# A minibinder against a PRD domain-containing protein

The starting design is an 84-residue minibinder that lays its first helix and a neighbouring strand against a PRD domain-containing protein. All structures and binding effects described here are computed, and none has been measured.

Target sequence: MRRTVMDDQLALRIQLFREGGQVKPEVADFVAAELAALEAEGHLVTEATAAMLTSHLMMAVGRLLNGEPIEQFLTDDQVAAELADHPEAVVRARAVAARAERELGAALPESEINFLGMHLAVLARHSPPAATS

Starting binder sequence: MGKFLKIFEAFYEVWQKLVKLREESGDDSPLLVFDFYFRYDKDGGAELRLFVITKDGVKTYSAKNIEDYPELMEKMLEYVLEDQ

This is the structural model for those sequences.
């Protein structure tokens, strides 16, 4: 569903990646939908808060679909240990990965899910979802 | 908070400053384009590449070790602010 609330600079970032041949259109559309879902949950999703998350997700999915996944980063064990303190970010990262597999056939490796989790943990810290219990 | 989350926090803070600087400078902004990406090598490592395009040219920053990312971002920010 198209939303009118996407930040103009963030939308431009996605368009530049698409038009520059960095990612396929279906990947760009997928990432835009994931950002909209984060915004629907109440996160502030702008170039300032989510540019690096956006670029990371586009490139990770793009690499995988091009047959060039990064299966392991040198820092994976340390990243995984830190994510243990941020279970909500991990849950969200795995949900994004499940949708990427369902919608694009992109089975993201654990290392990419972990880095996505780091980006999501930072987003949640500085732009927590609106609402109280 | 762990070491890597502190590094990602530093990215967030620098990025917010860069976006604000670009917004405040408008058409006369010395910061024309900024972006980043991970570039991996054949050993499975990832290198962070940052670049900024200004009226004076292109400045590229890179680091293979995630521990170096905060200093990299600070150097980039100092460069951009110096041109103001």
């Amino acid at each position: 569903m198209r939303r009118t609330v996407m930040d103009d600079q963030l939308a431009l970032r996605i368009q530049l990646f698409r038009e520059g041949g960095q990612v396929k259109p279906e990947v760009a559309d997928f990432v835009a939908a994931e950002l909209a879902a984060l915004e629907a949950e109440g996160h502030l999703v702008t170039e300032a808060t989510a540019a690096m998350l956006t670029s990371h997700l586009m490139m990770a999915v793009g690499r995988l679909l091009n047959g060039e996944p990064i299966e392991q980063f040198l820092t994976d064990d340390q990243v995984a240990a830190e994510l243990a303190d941020h279970p909500e970010a991990v849950v969200r990262a795995r949900a994004v990965a499940a949708r990427a597999e369902r919608e694009l056939g992109a089975a993201l490796p654990e290392s990419e899910i972990n880095f996505l989790g780091m980006h999501l943990a930072v987003l949640a810290r500085h732009s927590p979802p609106a609402a109280t219990s | 908070m762990g070491k890597f989350l502190k590094i990602f926090e530093a990215f967030y803070e620098v990025w917010q400053k860069l976006v604000k600087l670009r917004e405040e400078s408008g058409d006369d902004s010395p910061l024309l384009v900024f972006d980043f990406y991970f570039r991996y090598d054949k050993d499975g490592g990832a290198e962070l590449r940052l670049f900024v395009i200004t009226k004076d040219g292109v400045k590229t920053y890179s680091a293979k070790n995630i521990e170096d990312y905060p200093e990299l971002m600070e150097k980039m920010l100092e460069y951009v602010l110096e041109d103001q």

The binder's first helix begins at target E82, which hydrogen-bonds to its backbone. Binder F4 rests against target T75, Q78, V79 and E82, while L5, F8, E9 and Y12 line the target helix running from F115 to H126. Further along, binder W15 covers target E47, A48, A51 and M52. From the strand, binder F36 and F38 reach target M52 and F115, respectively.

Every swap is in the binder. Each mutant is built from, and compared with, the current lead, which is initially the starting design.

## The first helix and the strand beside it

Q: What happens with Y to F at position 12 and F to L at position 36?

A: The mutant is predicted to bind about as well as the current lead. Without its hydroxyl, the helix ring at 12 still meets target T49, V122 and H126, and adds M52, so the hydroxyl seems dispensable. On the strand, L36 leaves target M52 and forms a backbone hydrogen bond with target H56. The lead stays.

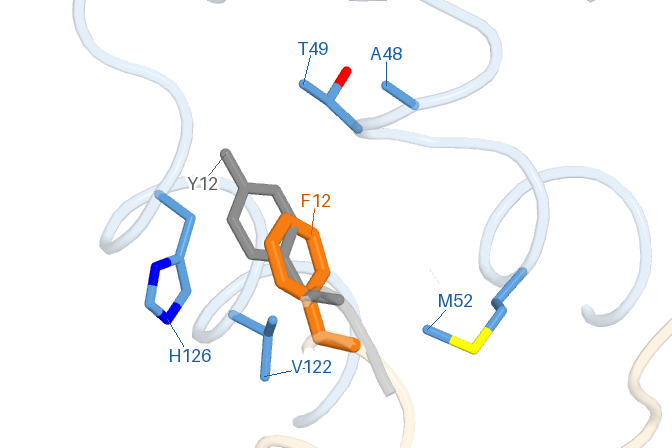
Y to F at position 12 beside target T49, M52, V122 and H126, with the old side chain gray, the new one orange and target residues blue. In every panel, a dashed line is a polar contact in that particular model; the description keeps to bonds found in a majority of the models.

Q: What about F to D at position 4, with F to L at position 36?

A: Predicted binding is far worse, and the mutant cannot be placed reliably on the target. L36 was tolerated in the previous mutant, so suspicion falls on D4. It replaces a ring lying against target T75, Q78, V79 and E82 with a short acid, which probably covers less surface and repels E82.

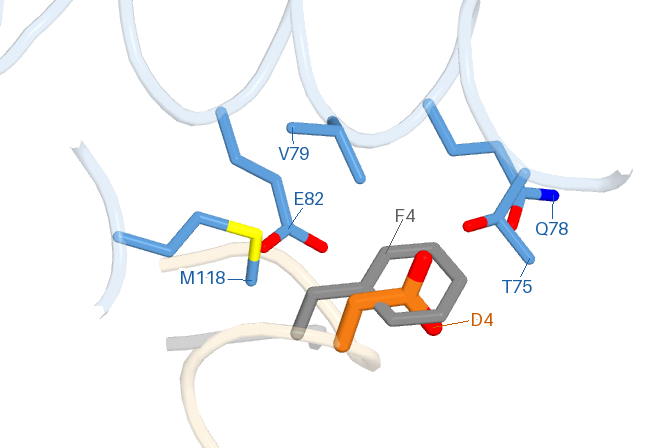
F to D at position 4, near target T75, Q78, V79 and E82.

Q: How does the binder take L to V at position 5, F to Y at position 34 and F to Y at position 38?

A: It is predicted to bind worse, with no dependable pose. Valine is shorter and less suited to a helix than L5, which reaches target H86 and M118. On the strand, F38 meets target F115 and F34 only grazes target R13. The added hydroxyls could also matter, so the cause remains open.

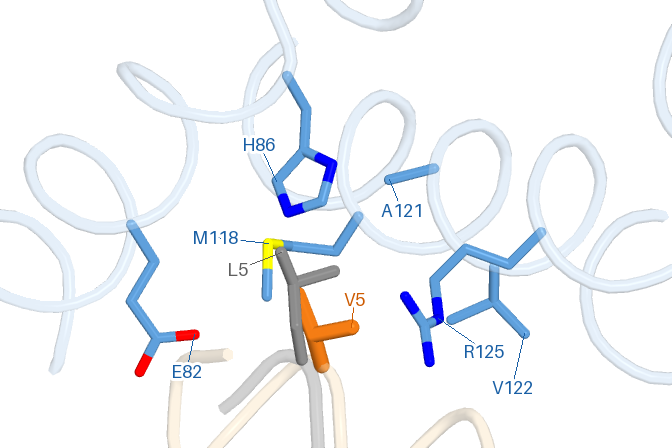
L to V at position 5, near target E82, H86 and M118.

Q: What follows from E to A at position 9 and E to Q at position 23?

A: Predicted binding hardly moves. Binder E9 has a salt bridge to target R125 and a hydrogen bond to H126, whereas A9 merely brushes target V122. Position 23 stays at the fringe of target Q9. The lost polar links may be worth little because water competes for them, or new contacts from the binder's loop to target Q9 and L12 may compensate.

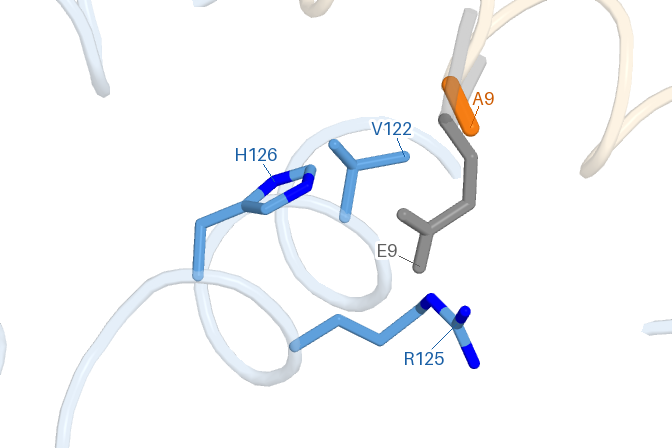
E to A at position 9, beside target V122, R125 and H126.

## Aromatic side chains along the interface

Q: What comes of F to Y at position 4, F to L at position 8 and E to Y at position 9?

A: The mutant is predicted to bind much like the lead. Binder Y4 retains only target E82. L8 loses target F115 but keeps M118, H119 and V122, and Y9 trades its salt bridge for contact with target V122 and R125. Leucine seems an adequate nonpolar filler at 8, at least in this company.

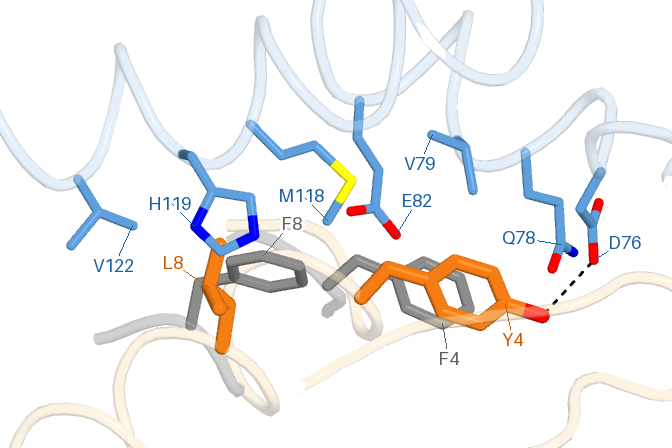
F to Y at position 4 and F to L at position 8, with target V79, E82, M118, H119 and V122.

Q: And F to Y at position 8, with Y to N at position 40?

A: No real change in binding is predicted. Binder Y8 keeps the ring against target F115, M118 and H119, though it loses V122. Strand position 40 had no lasting partner, and asparagine there hydrogen-bonds to the backbone of target L74. That bond brings no net gain, and the lead stays.

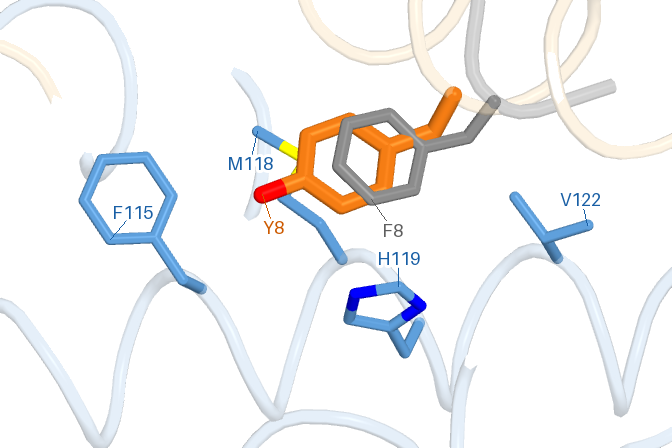
F to Y at position 8, among target F115, M118, H119 and V122.

Q: What is the effect of M to S at position 1, F to L at position 36 and Y to P at position 40?

A: Binding is expected to stay level. Binder S1 lets go of target R125, and L36 leaves target M52 to skim H56 and F115. Meanwhile P40 settles against the target loop at F73 and L74, and binder Y37 reaches target R63. These losses and gains may cancel, or each may be minor.

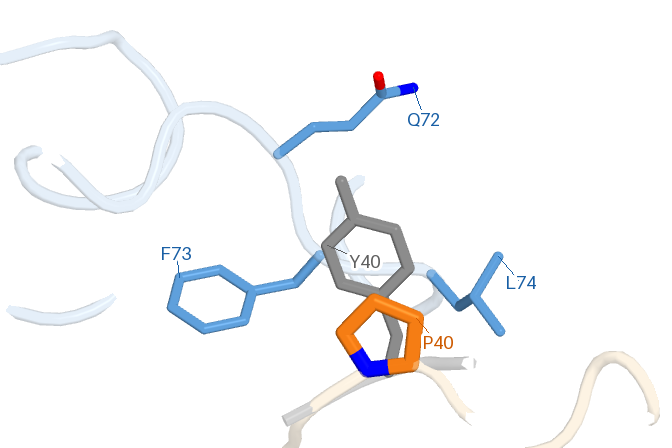
Y to P at position 40 near target Q72, F73 and L74, with the old binder overlaid on the new pose.

Q: What do Q to L at position 16 and D to Y at position 35 do?

A: They leave predicted binding about where it was. Binder L16 touches target A48, as the glutamine did. On the strand, D35 only grazed target S55, while the larger Y35 lies against target H56 and M59. Binder F11 loses target M52, however, which may offset the added surface.

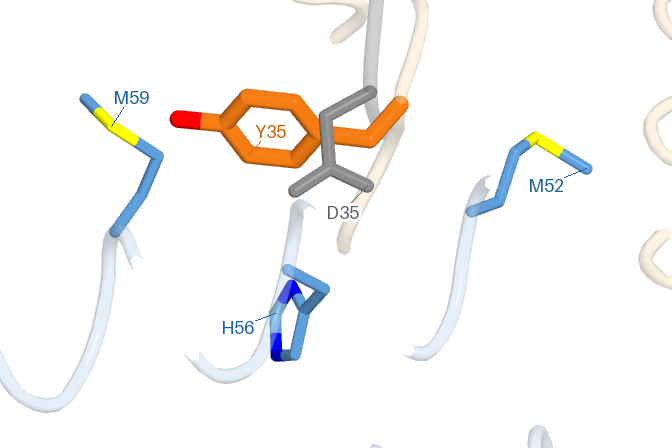
D to Y at position 35 near target M52, H56 and M59, with the old binder overlaid on the new pose.

Q: How about F to M at position 11, Y to P at position 12 and E to Q at position 23?

A: This mutant is predicted to bind comparably to the lead. Binder M11 keeps target M52, and Q23 has no stable partner. P12 gives up target T49, V122 and H126 and only brushes A48 and M52. Proline also tends to disrupt helices, so the tolerance is surprising. New contacts from binder L5 to target R125 and binder F38 to target L74 and T75 may help, but do not clearly explain it.

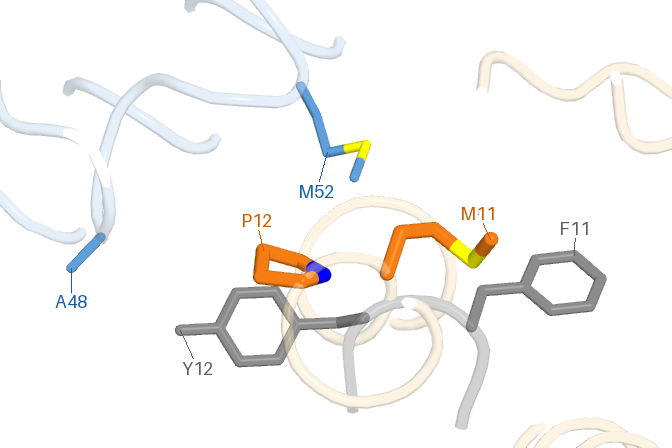
Y to P at position 12 and F to M at position 11 near target A48 and M52, with the old binder overlaid on the new pose.

Q: What happens on the strand with F to A at position 36 and F to H at position 38?

A: The prediction is essentially unchanged. Binder A36 loses target M52 and just reaches F115, while H38 shifts from target F115 to F73 and L74. Neither phenylalanine appears essential, perhaps because the strand can rest against the target loop instead.

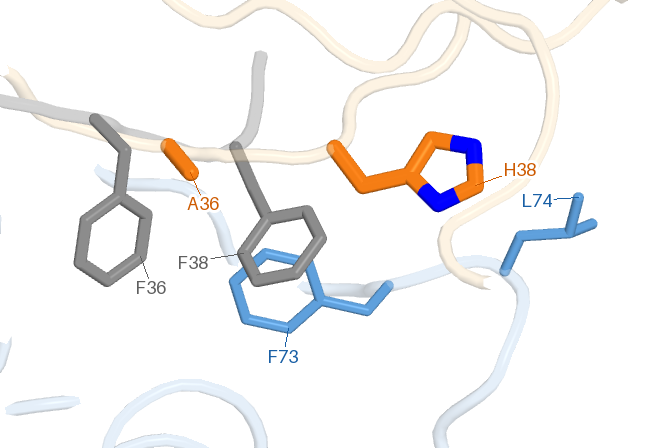
F to H at position 38 and F to A at position 36 near target F73 and L74, with the old binder overlaid on the new pose.

## The helix face toward target M118 and A48

Q: What results from L to N at position 5 and F to L at position 8?

A: The mutant is predicted to bind far worse, and no trustworthy pose emerges. Binder L5 and F8 both lean on target M118. Since L8 was tolerated earlier, the likelier cause is polar N5, a poor match for methionine and a weak helix former. Shrinking both neighbours at once could add to the loss.

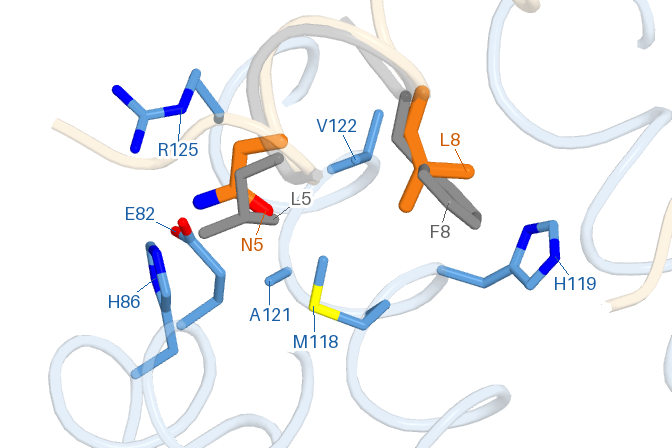
L to N at position 5 and F to L at position 8, around target H86, M118, H119 and V122.

Q: What about F to S at position 8 and V to N at position 19?

A: Far worse binding is predicted, and the pose is uncertain. Both swaps make a nonpolar side chain polar. Binder V19 touches only target A48, whereas F8 spans target F115, M118, H119 and V122. Leaving that broad patch uncovered is the more plausible cause, though neither swap is tested alone.

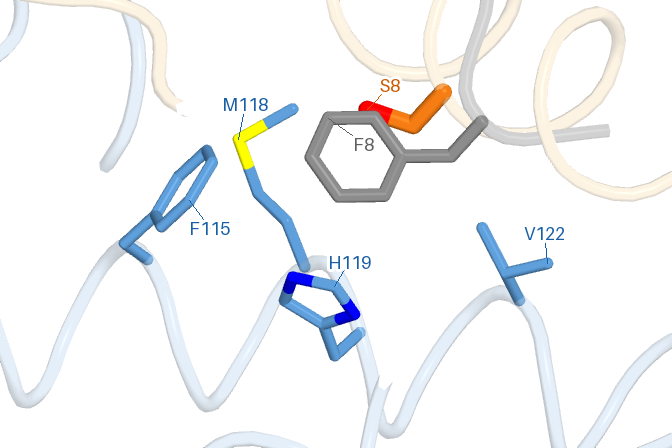
F to S at position 8, facing target F115, M118, H119 and V122.

Q: How does the binder respond to F to Y at position 4, W to F at position 15 and F to L at position 36?

A: Its predicted binding matches the lead's closely. This time Y4 keeps all of the phenylalanine's partners. The smaller F15 holds target E47 and A51 but loses A48 and M52, and L36 only skims target H56 and H119. A nonpolar ring seems sufficient at 15.

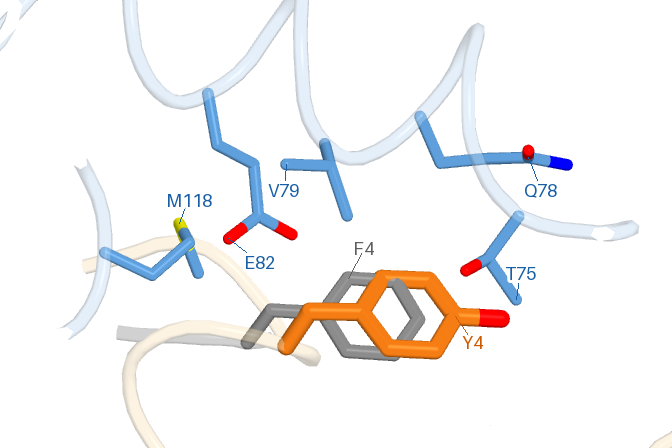
F to Y at position 4, beside target T75, Q78, V79 and E82.

Q: What follows from K to A at position 3 and F to W at position 4?

A: The mutant is predicted to bind neither better nor worse. Binder A3 keeps the hydrogen bond to target E82, which uses the backbone and needs no lysine. W4 meets target T75, Q78, V79 and E82 as before. Position 4 thus accepts F, Y or W, and the starting design remains the lead.

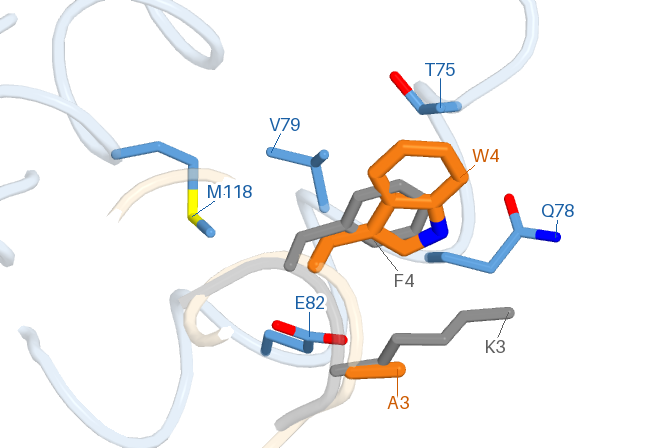
F to W at position 4 and K to A at position 3, near target T75, Q78, V79 and E82.

Q: What comes of F to Y at position 11 and P to L at position 30?

A: This pair is predicted to bind better and becomes the current lead. Binder Y11 keeps target M52 and also reaches H119, linking two target helices with a ring whose polar tip may suit histidine. Binder Q16 gains a hydrogen bond to the backbone of target A48, while F36 loses target M52. Loop position 30 has no lasting target contact either way. Y11 is the more direct explanation, but L30 could act through the loop's shape.

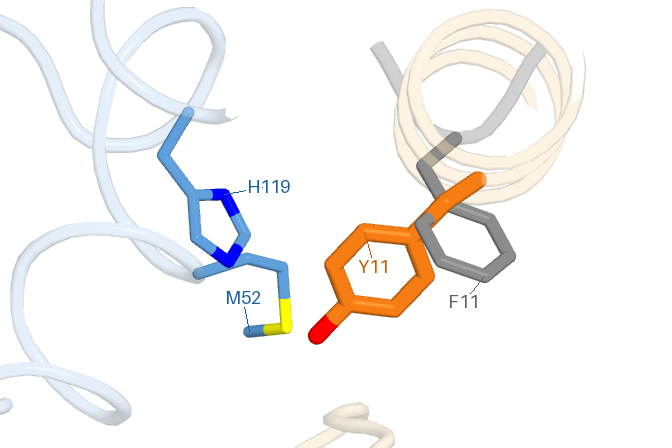
F to Y at position 11, beside target M52 and H119.

## The binder's helix, loops and strands

Q: With Y11 and L30 in place, what do W to H at position 15 and D to H at position 35 do?

A: Predicted binding is worse, so the lead stays. Binder H15 preserves a hydrogen bond to the backbone of target E47 but no longer reaches target M52. H35 moves to target M59, giving up the hydrogen bond that D35 makes to target H56 in this lead. Binder Y11 also loses target H119. Either swap could be responsible.

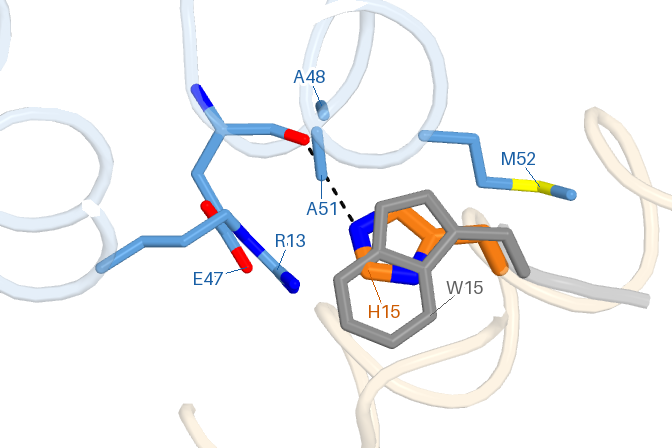
W to H at position 15, near target E47, A48, A51 and M52.

Q: What is the effect of Y to F at position 12, V to L at position 19 and A to K at position 46?

A: The mutant is predicted to bind far better, and all three swaps enter the current lead. Binder F12 keeps target T49, V122 and H126, and L19 keeps target A48. On the second strand, A46 had no steady partner, but the long K46 lies along target F73 and forms a salt bridge with D76. Binder F38 also gains a backbone-to-backbone hydrogen bond with target F73. Anchoring this target loop is a plausible reason, especially as an earlier mutant with F12 showed no gain, but no swap is isolated.

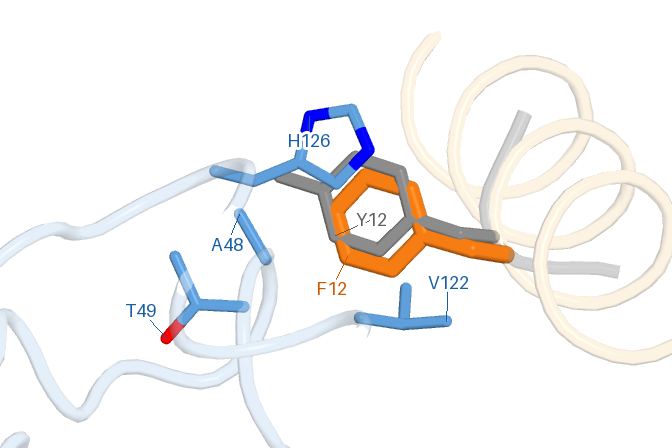
Y to F at position 12, among target A48, T49, V122 and H126.

Q: What happens with G to H at position 2 and W to H at position 15?

A: The binder is predicted to bind worse than the lead. Binder H2 gains contact with target E82 and a hydrogen bond to D85. H15 loses target M52 and the backbone hydrogen bonds to E47 and A48, and binder R22 loses its salt bridge to target E47. Both mutants with H15 decline, while the one with F15 holds level despite also losing M52. This suggests histidine's polarity matters more than that single contact.

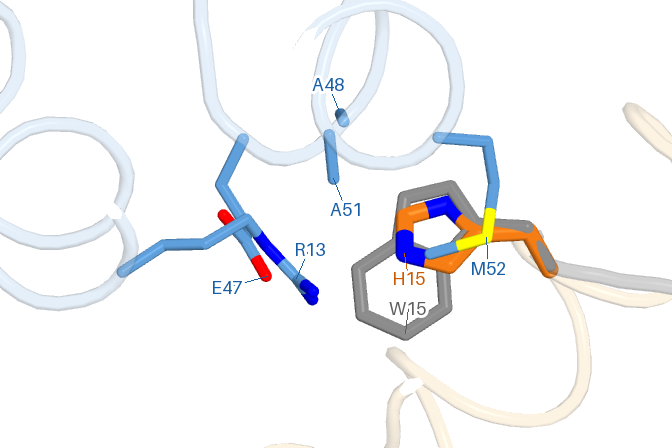
W to H at position 15, facing target E47, A48, A51 and M52.

Q: And F to V at position 8, with D to E at position 28?

A: Worse binding is predicted, and the lead stays. Binder V8 touches target M118, H119 and V122 but loses F115, and binder L5 slips off target H86. In the loop, E28 only grazes target L12. The tolerated L8 showed the same losses, so contacts alone do not explain the drop. Valine's smaller bulk and weaker helix preference may.

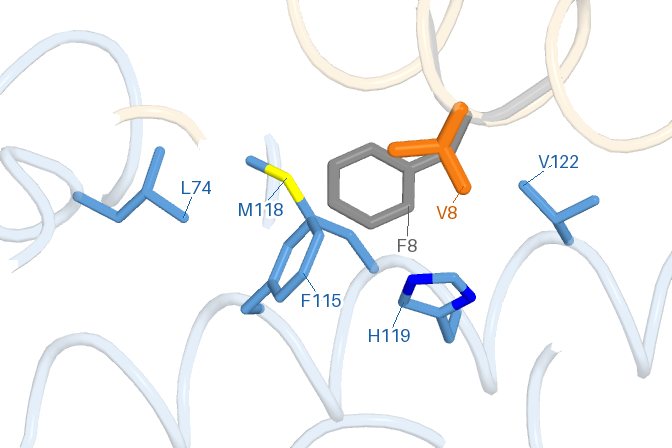
F to V at position 8, near target F115, M118, H119 and V122.

## What this target wants from a binder

The best design carries Y11, F12, L19, L30 and K46. It is predicted to bind far better than the starting design, with a confidently modelled interface.

Final binder sequence: MGKFLKIFEAYFEVWQKLLKLREESGDDSLLLVFDFYFRYDKDGGKELRLFVITKDGVKTYSAKNIEDYPELMEKMLEYVLEDQ

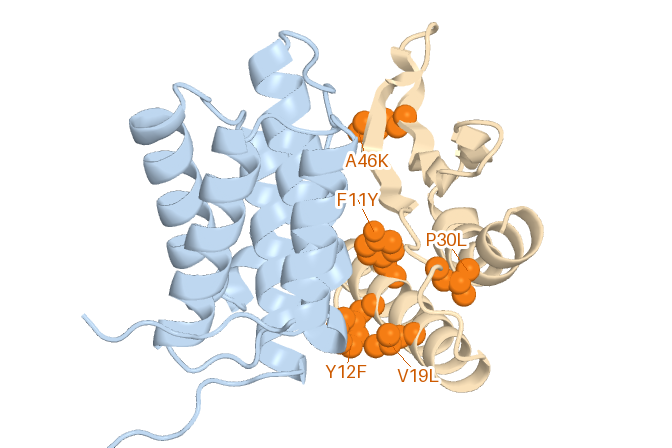
The whole final complex, with the target pale blue, the binder pale orange and side chains that differ from the start as orange spheres.

Because the swaps came in groups, each preference is an inference. The predictions favor a helix with a bulky, mostly nonpolar face: an aromatic at binder position 4 near target V79, leucine at 5 against target M118, F, Y or L at 8 over target M118 and H119, and W or F at 15 beside target E47 and A51.

They also favor keeping the swaps that arrived with the gains. Binder Y11 spans target M52 and H119, and K46 meets target F73 and D76, while the contributions of F12, L19 and L30 are less clear. Binder positions 9, 12, 36 and 40 appear forgiving.

The predictions argue against an acid at binder position 4, valine or asparagine at 5, serine or valine at 8, and histidine at 15.